# A minibinder for an alphaproteobacterial ASCH domain protein

Target, an ASCH domain-containing protein from Alphaproteobacteria: MPITSESKLHQADVTDVSSLPDRGLMIREPWISQILMKRKLWELRGTATKIRGRLALIRSGSGLILGECKLDDCLGPIGFETLIETGALSAIEREEIEHGGRAPYVKADGVTSKTFAWVVSSPILYPRPIAYNHPSGAITFVDLTRPGVIRCTEASSSRPETPMERFQQPLLL

Starting binder, 68 residues: MSEYYKKLTPEEQKEFDKLYEKELAEFLKGLNPEAMGVSKEEAIGHAEHPVDIKVYEETKEKFEKEKQ

Predicted starting complex, target first:
Amino acid sequence: MPITSESKLHQADVTDVSSLPDRGLMIREPWISQILMKRKLWELRGTATKIRGRLALIRSGSGLILGECKLDDCLGPIGFETLIETGALSAIEREEIEHGGRAPYVKADGVTSKTFAWVVSSPILYPRPIAYNHPSGAITFVDLTRPGVIRCTEASSSRPETPMERFQQPLLL
Amino acid sequence: MSEYYKKLTPEEQKEFDKLYEKELAEFLKGLNPEAMGVSKEEAIGHAEHPVDIKVYEETKEKFEKEKQ
């Protein structure tokens, strides 16, 4: 019986552009895993967004989509006391908030960075990561519907990996 | 506001801000709003508060090197 059987590709391993969300969101570890494990409901960011709906979840710098979620709302800006009171939602330890804040922010006047909570729900961890070609100059979001971004490989098994994807590495991680 | 930035004198903060604006301007030249699926204004907003803080960290390294 074939270990690399072509007949086993009918399960969620086949990438279909119509089945993936149109847009990905780049998140670093450990935060992406915490969302996918249903431990983190508030993804904290330094800016607001009007984007809503399904988002593929991309591990920053990996070229891999790990799953998806929904972006339901954007709250903020939120203050230090709110960050402490809502730490269970963001999965950020109180000590991390008290000792350094989450991300440095530099403005001409030196004002404290603004924090927004991107409220997510309905995480789905895919059974296998889905590889994609990261477009140069994309940060935060990636439009997955652009030609060449998703490697739409039909369910033909044993396709060798392409060794030439290094030039698609993101400048940001 | 990061601990590093808070420890700078007001004069150093002004010089740091000038360097940061320069580095950010260079970063913005490579920004690709179409690939992100957002407007240019939205993409710039994300770049000014990057998730990975790369422009800020690179500015910090350059600023410390120039002080020596």
């Amino acid at each position: 019986m074939p270990i690399t059987s072509e007949s086993k590709l009918h399960q969620a391993d086949v990438t279909d552009v119509s089945s993936l969300p149109d847009r990905g969101l780049m998140i670093r570890e450990p935060w992406i895993s915490q969302i996918l494990m249903k431990r983190k409901l508030w993804e904290l960011r330094g800016t607001a967004t009007k984007i809503r709906g399904r988002l593929a979840l991309i591990r920053s710098g990996s070229g891999l989509i790990l799953g998806e979620c929904k972006l339901d709302d954007c709250l903020g800006p939120i203050g230090f006391e709110t960050l402490i009171e809502t730490g269970a939602l963001s999965a950020i330890e109180r000590e991390e908030i008290e000792h350094g804040g989450r991300a440095p922010y530099v403005k001409a006047d030196g004002v404290t960075s603004k924090t927004f909570a991107w409220v997510v729900s309905s995480p789905i961890l895919y059974p296998r990561p889905i590889a994609y070609n990261h477009p140069s100059g994309a940060i935060t979001f990636v439009d997955l519907t652009r030609p060449g971004v998703i490697r739409c490989t039909e369910a033909s098994s044993s396709r060798p990996e392409t060794p030439m994807e290094r030039f698609q590495q993101p400048l940001l991680l | 506001m990061s601990e590093y930035y808070k420890k700078l004198t007001p004069e150093e903060q002004k010089e740091f801000d000038k360097l940061y604006e320069k580095e950010l301007a260079e970063f913005l030249k490579g920004l690709n709003p179409e690939a992100m699926g957002v407007s240019k204004e939205e993409a710039i907003g994300h770049a000014e508060h990057p998730v990975d803080i790369k422009v800020y960290e690179e500015t910090k390294e350059k600023f410390e090197k120039e002080k020596q």

The site centres on the target loop from P135 to T140. Binder F27, L31 and M36 gather around target I139, while binder N32, A35 and G37, in the loop between helices 2 and 3, supply hydrogen bonds. Helix 3 runs past target R45, G46 and T47 toward P104, and the binder's N-terminus reaches target G110.

All structures here are model-generated, and effects on binding are predicted by scoring them, not measured. Each variant is built on the current lead, initially the starting binder, and compared with it.

## Around target I139 and the rim of the site

Swaps L31Y and K54W have a predicted consequence for complex formation: a large loss. Binder Y31 meets target I139 as leucine did, and W54 loses a faint contact with target L172. The binder shifts, taking F27 off target I139 and H49 off target G46. Extra bulk may disturb the fit, but either swap could be responsible.

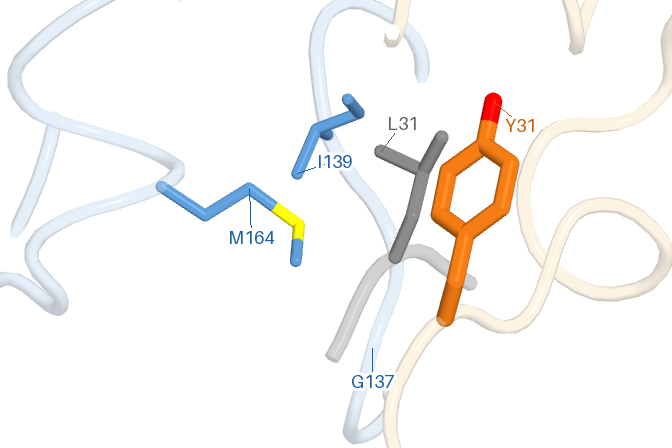
L31Y near target G137, I139 and M164, with the old side chain gray, the new one orange and target residues blue. Only one of the repeated predictions is pictured each time, with dashes for its possible hydrogen bonds; the text goes by what most predictions agree on, which may be fewer bonds.

With G30Y and Y56W on the binder, predicted affinity roughly matches the current lead's. Both positions only grazed the target before. In a shifted pose, Y30 rests against target M164 and W56 against target Y105. The added aromatic contact brings no net benefit, and neither swap is kept.

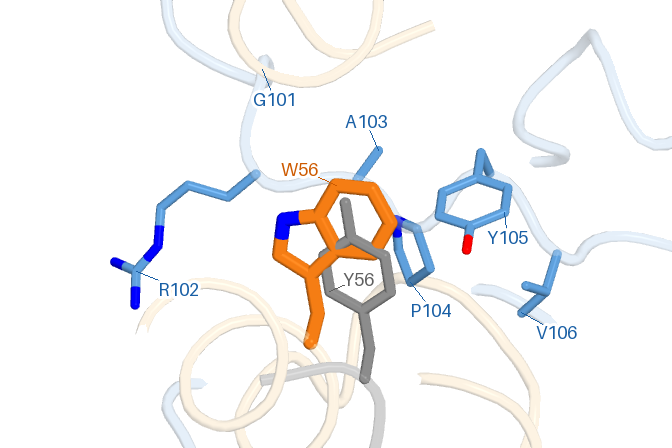
Y56W beside the target stretch from G101 to V106.

Scored: E3P and D17E. Predicted verdict: neutral. Binder E3 and D17 only brush target H99 and A108, respectively, and their replacements find no lasting partner. The pose moves and binder M36 reaches target F141, but these peripheral swaps seem to matter little. The lead is unchanged.

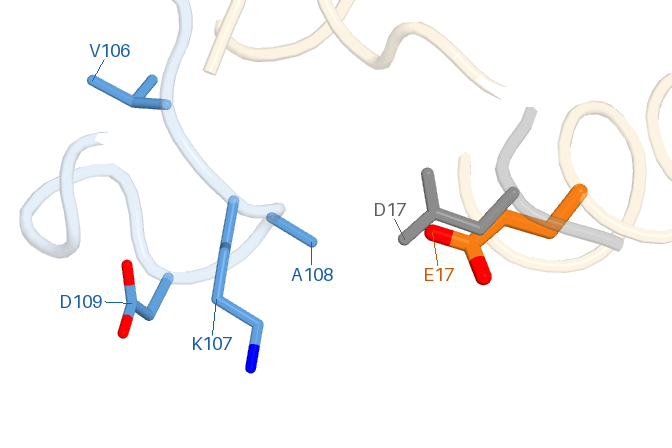
D17E near target V106, K107, A108 and D109.

For M36I with G45Y, the modelled effect on complex formation is a large loss. In the lead, binder M36 lies across target A138 and I139, and G45 skims target T47. The variant cannot be placed reliably, so its contacts are unknown. Branched isoleucine may fit worse than flexible methionine, or tyrosine may lack room where glycine sat.

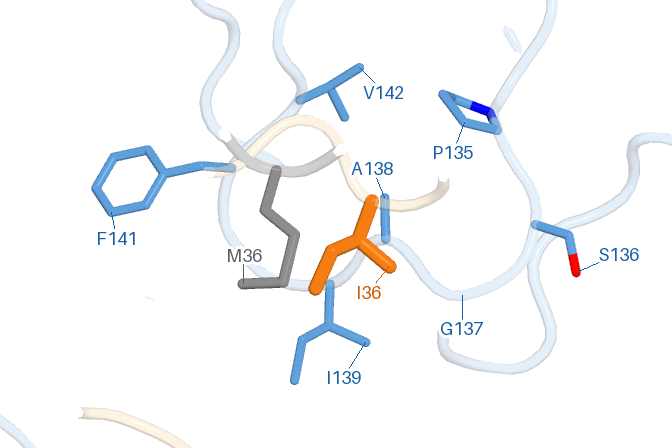
M36I laid onto the lead's pose, near target A138, I139 and F141.

## Helices 1 and 3 and the binder loop

The next variant carries Y5F and P50L; predicted affinity rises sharply relative to the current lead. Binder Y5 only grazed target A108 and G110, whereas F5 settles against target V106. P50 had no stable partner, but L50 joins the nonpolar cluster around target I139. The pose shifts, bringing binder M36 onto target F141 and binder V38 onto target I51 and F141.

Those loop contacts also appeared in the unfavorable L31Y/K54W variant, so they are not sufficient alone. Leucine plausibly buries more of I139, and removing proline may steady helix 3, though neither swap is isolated. Both are carried forward in the new lead.

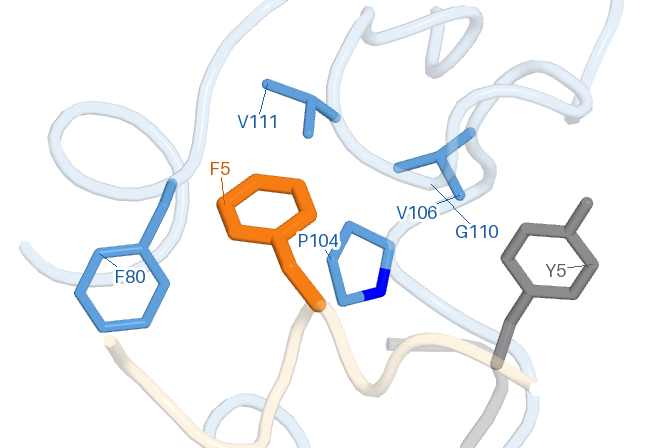
Y5F near target V106 and G110, with the old binder laid onto the new pose.

Scored: E42I and A47E. Predicted verdict: a large loss. Binder E42 hydrogen-bonds to target T49 and the backbone of K50, which an isoleucine side chain cannot do. Binder A47 sits at the edge of target I139, probably a poor place for a charge. No dependable pose emerges to separate these explanations.

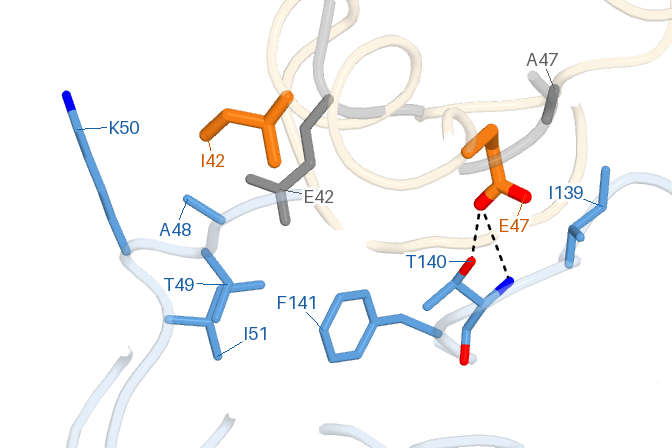
E42I and A47E with target T49, K50, I51 and I139.

E3Q with G45V brings a predicted loss in complex formation. Binder E3 and G45 were only in glancing contact with the target; now Q3 leans on target Y105 and V45 on target T47. In exchange, binder F5, H49 and I53 come away from target V106, R45 and Y105, respectively. The new contacts apparently fail to repay those displaced.

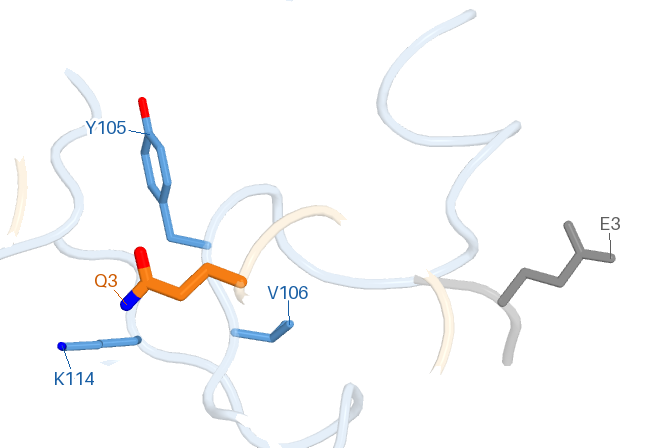
E3Q near target Y105, V106 and K114, with the old binder laid onto the new pose.

With M36L and E57P, predicted affinity falls far below the current lead's. In the lead, binder M36 spans target A138, I139 and F141, and binder E57 forms a salt bridge with target R28. The variant has no trustworthy placement. Proline removes that charge and may break helix 3, while leucine may lack methionine's reach.

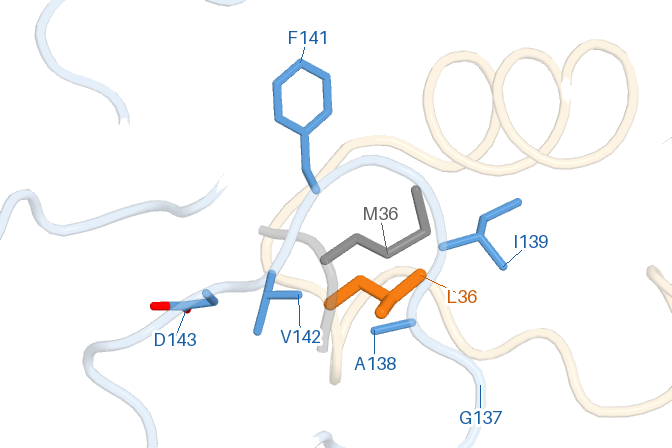
M36L laid onto the lead's pose, beside target A138, I139 and F141.

Scored: E42V and Y56W. Predicted verdict: a large loss. V42 gives up the hydrogen bonds to target T49 and K50. Binder Y56, which in this lead bonds to the backbone of target G100 and lies against R102, also disengages as tryptophan. The pose shifts, and binder F5 and V38 lose their nonpolar partners. Y56W appeared earlier in a neutral variant, which casts suspicion on E42V, but that was on a different lead.

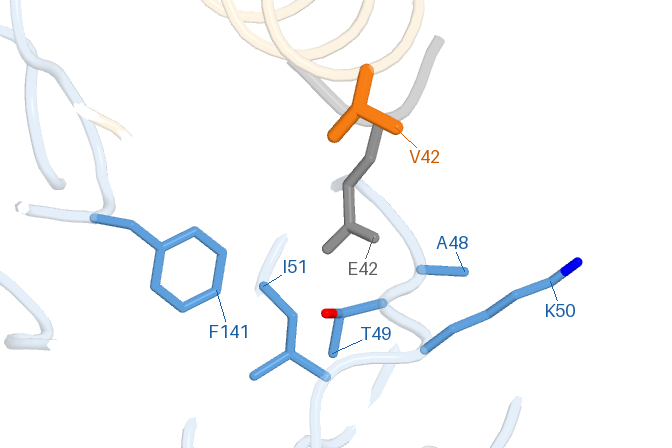
E42V facing target T49, K50 and I51.

N32Q and I53Q make essentially no predicted difference to complex formation. Binder Q32 loses asparagine's hydrogen bond to the backbone of target S136 but retains the main-chain bond to G137. Binder Q53 stays against target Y105 while letting go of R102. The surviving contacts seem to suffice, and the lead stands.

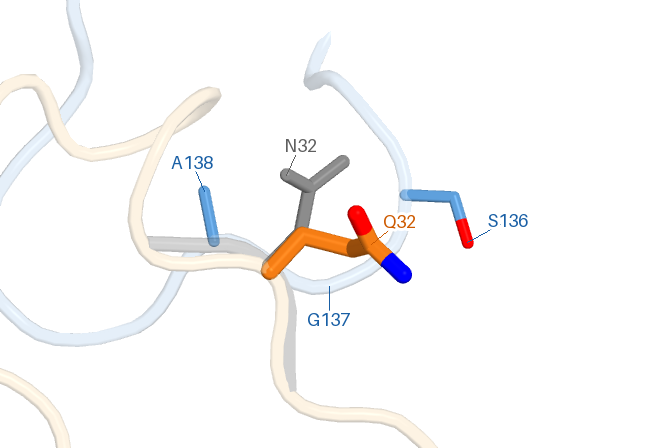
N32Q beside target S136, G137 and A138.

The variant with F5L and M36L has much lower predicted affinity than the current lead. Binder F5 had covered target V106, and M36 the target patch of A138, I139 and F141; now the docking is uncertain. Both swaps preserve nonpolar character, so shape probably matters. M36L recurs in a steep loss, though again with a companion swap.

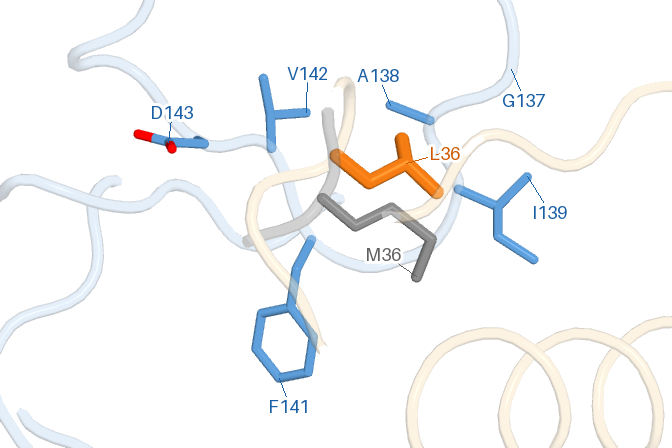
M36L overlaid on the lead's pose, with target A138, I139 and F141.

Scored: F5I and E42L. Predicted verdict: a large loss. The model finds no convincing arrangement for this complex. Leucine is close to glutamate in size but cannot reproduce its hydrogen bonds to target T49 and K50, consistent with a need for polarity there. Removing the binder's ring beside target V106 may contribute too.

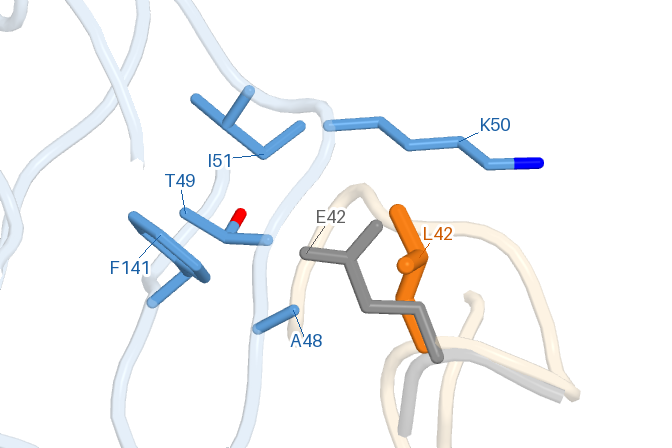
E42L laid onto the lead's pose, near target T49, K50 and I51.

## The N-terminus and the target loop around Y105

For Y4R with V38L, computed complex formation is about the same. Binder Y4 had no persistent contact. R4 lies along target P104 and Y105, bonding to the backbone of P104 and, through its own backbone, to target R102, whose positive charge is close to its own. Binder L38 keeps valine's partners, target I51 and F141.

As the pose shifts, binder F5 trades target V106 for I92 and I97, M36 leaves target F141, and E42 loses its hydrogen bond to target T49. Gains and costs may cancel, and neither swap is kept.

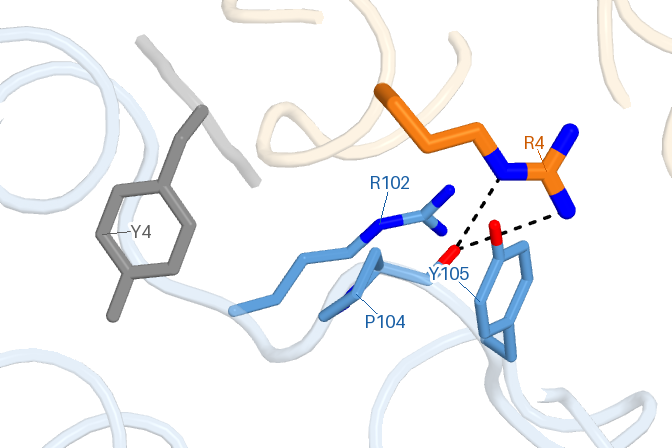
Y4R with target R102, P104 and Y105, the old binder laid onto the new pose.

## Along the target stretch from P135 to D143

With M36H and G45A, predicted affinity drops far below the current lead's. The variant's pose is unresolved. Histidine puts a rigid, polar ring where binder M36 met nonpolar target A138, I139 and F141, a plausible mismatch. Alanine adds only a methyl group near target T47, but every replacement of binder G45 has accompanied a loss.

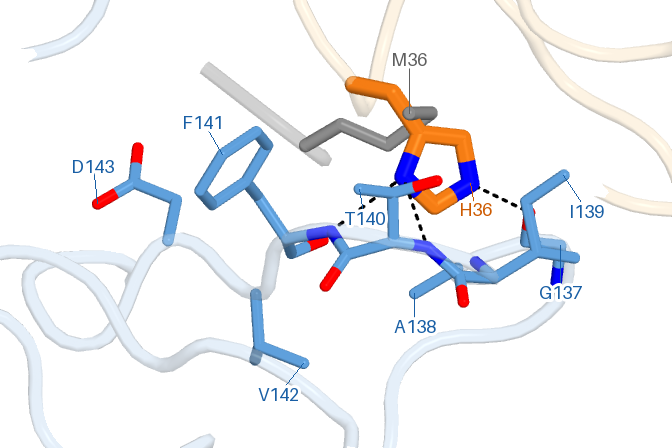
M36H among target A138, I139, T140 and F141.

Scored: A35L and E42K. Predicted verdict: a large loss. Binder A35 nestles against target P135 and R146, with a main-chain bond to target D143, and leucine may crowd it. Lysine at binder position 42 cannot accept hydrogen bonds through its side chain and brings positive charge toward target K50. Without a reliable pose, both remain inferences.

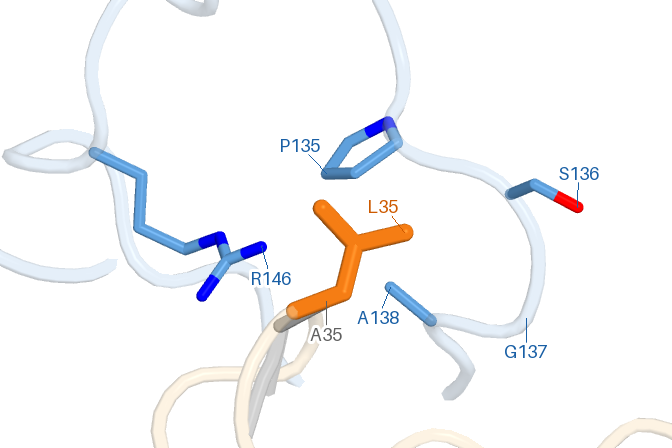
A35L laid onto the lead's pose, near target P135, A138 and R146.

G30N with A43S yields a predicted gain in complex formation. Before and after, binder position 30 only brushes target G137, and position 43 only brushes target I139. Elsewhere, binder S2 picks up target G110, while F5 leaves target V106 and H49 leaves target T47. These contacts do not explain the gain. Both swaps are carried forward in the new lead.

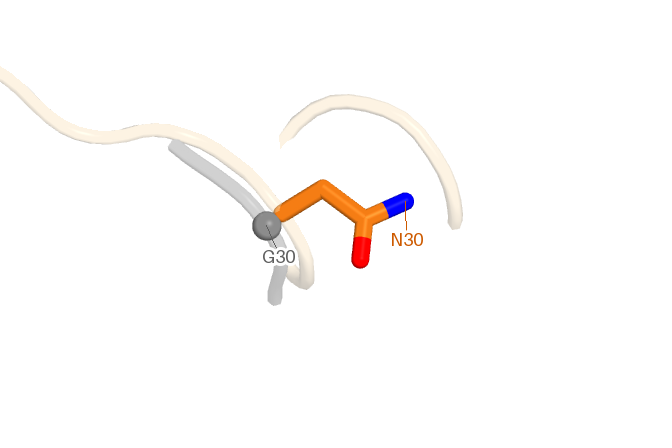
G30N, with no target residue close enough to be drawn.

The variant with L31F and D52E has lower predicted affinity than the current lead. Both positions keep their partners: F31 against target I139, and E52 in a salt bridge with target K114. Binder H49 moves from target R45 to T47, S2 leaves target G110, and E57 loses its salt bridge to target R28. The larger side chains may preserve their own contacts at the expense of others.

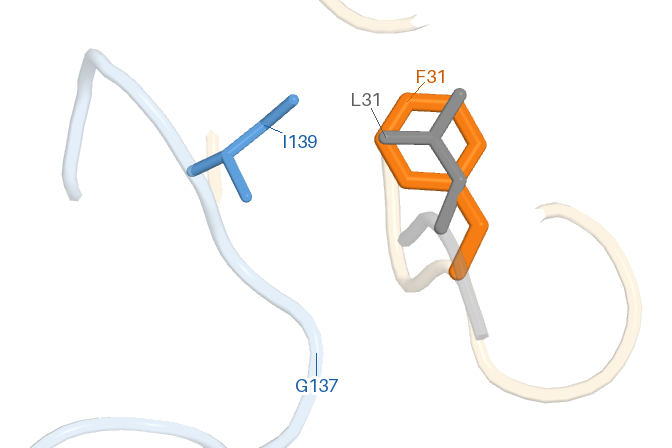
L31F beside target G137 and I139.

Scored: A35V and M36W. Predicted verdict: a large loss. Both positions retain their contacts, with V35 adding target A138 and W36 a hydrogen bond to the backbone of target G137. Binder L50 also reaches target Q168. However, binder N32 loses its bonds to target S136 and G137, and S2 leaves target G110. The added bulk may pry the two loops apart; the neutral N32Q variant, by contrast, kept the bond to G137.

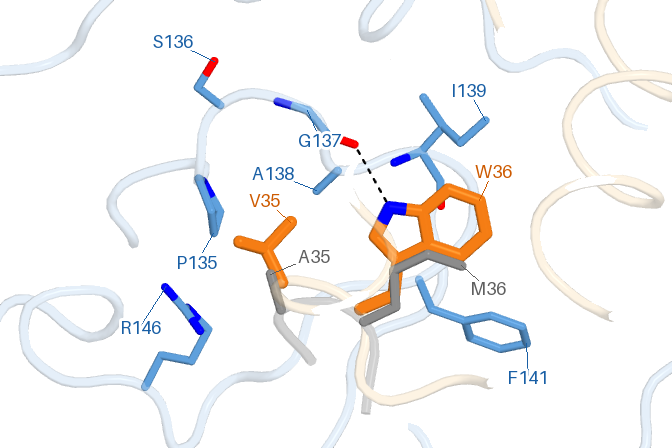
A35V and M36W with target P135, G137, A138, I139, F141 and R146.

## The interface as a whole

The best design carries Y5F, G30N, A43S and P50L. It has a confidently modelled interface and is predicted to bind far better than the start.

Final binder: MSEYFKKLTPEEQKEFDKLYEKELAEFLKNLNPEAMGVSKEESIGHAEHLVDIKVYEETKEKFEKEKQ

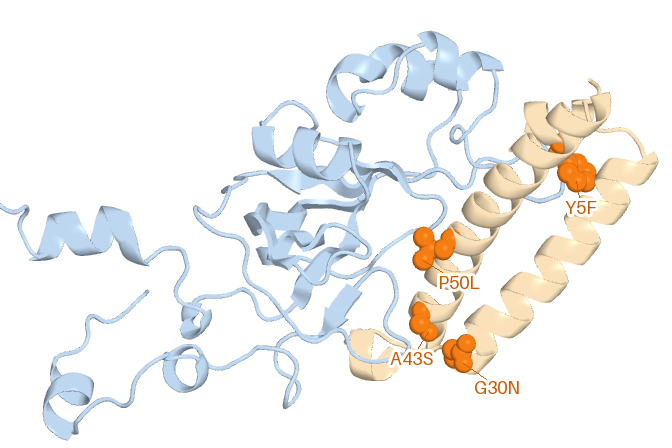
The final complex, with the target pale blue, the binder pale orange and side chains that differ from the start as orange spheres.

The predictions favor a nonpolar cluster around target I139, formed by binder F27, L31, M36 and L50, with binder V38 covering target I51 and F141. Along helix 3, H46 rests against target T47, W118, T140 and F141, and H49 against target R45, G46 and Y105. Acidic binder residues D52 and E57 pair with target K114 and R28, respectively.

They also favor a close-fitting binder loop, with small A35, flexible M36, and main-chain hydrogen bonds from positions 32, 35 and 37 to target G137, D143 and R23. Binder position 42 appears to need a hydrogen-bond acceptor such as glutamate, facing target T49 and K50.

On the binder, the predictions argue against replacing M36, putting nonpolar or positive residues at 42, using aromatics at 31, and enlarging A35 or G45. Because all swaps came in pairs, these preferences are inferred from recurring patterns. Extra contact from a bigger side chain often brings no predicted benefit, especially when it disturbs contacts already in place.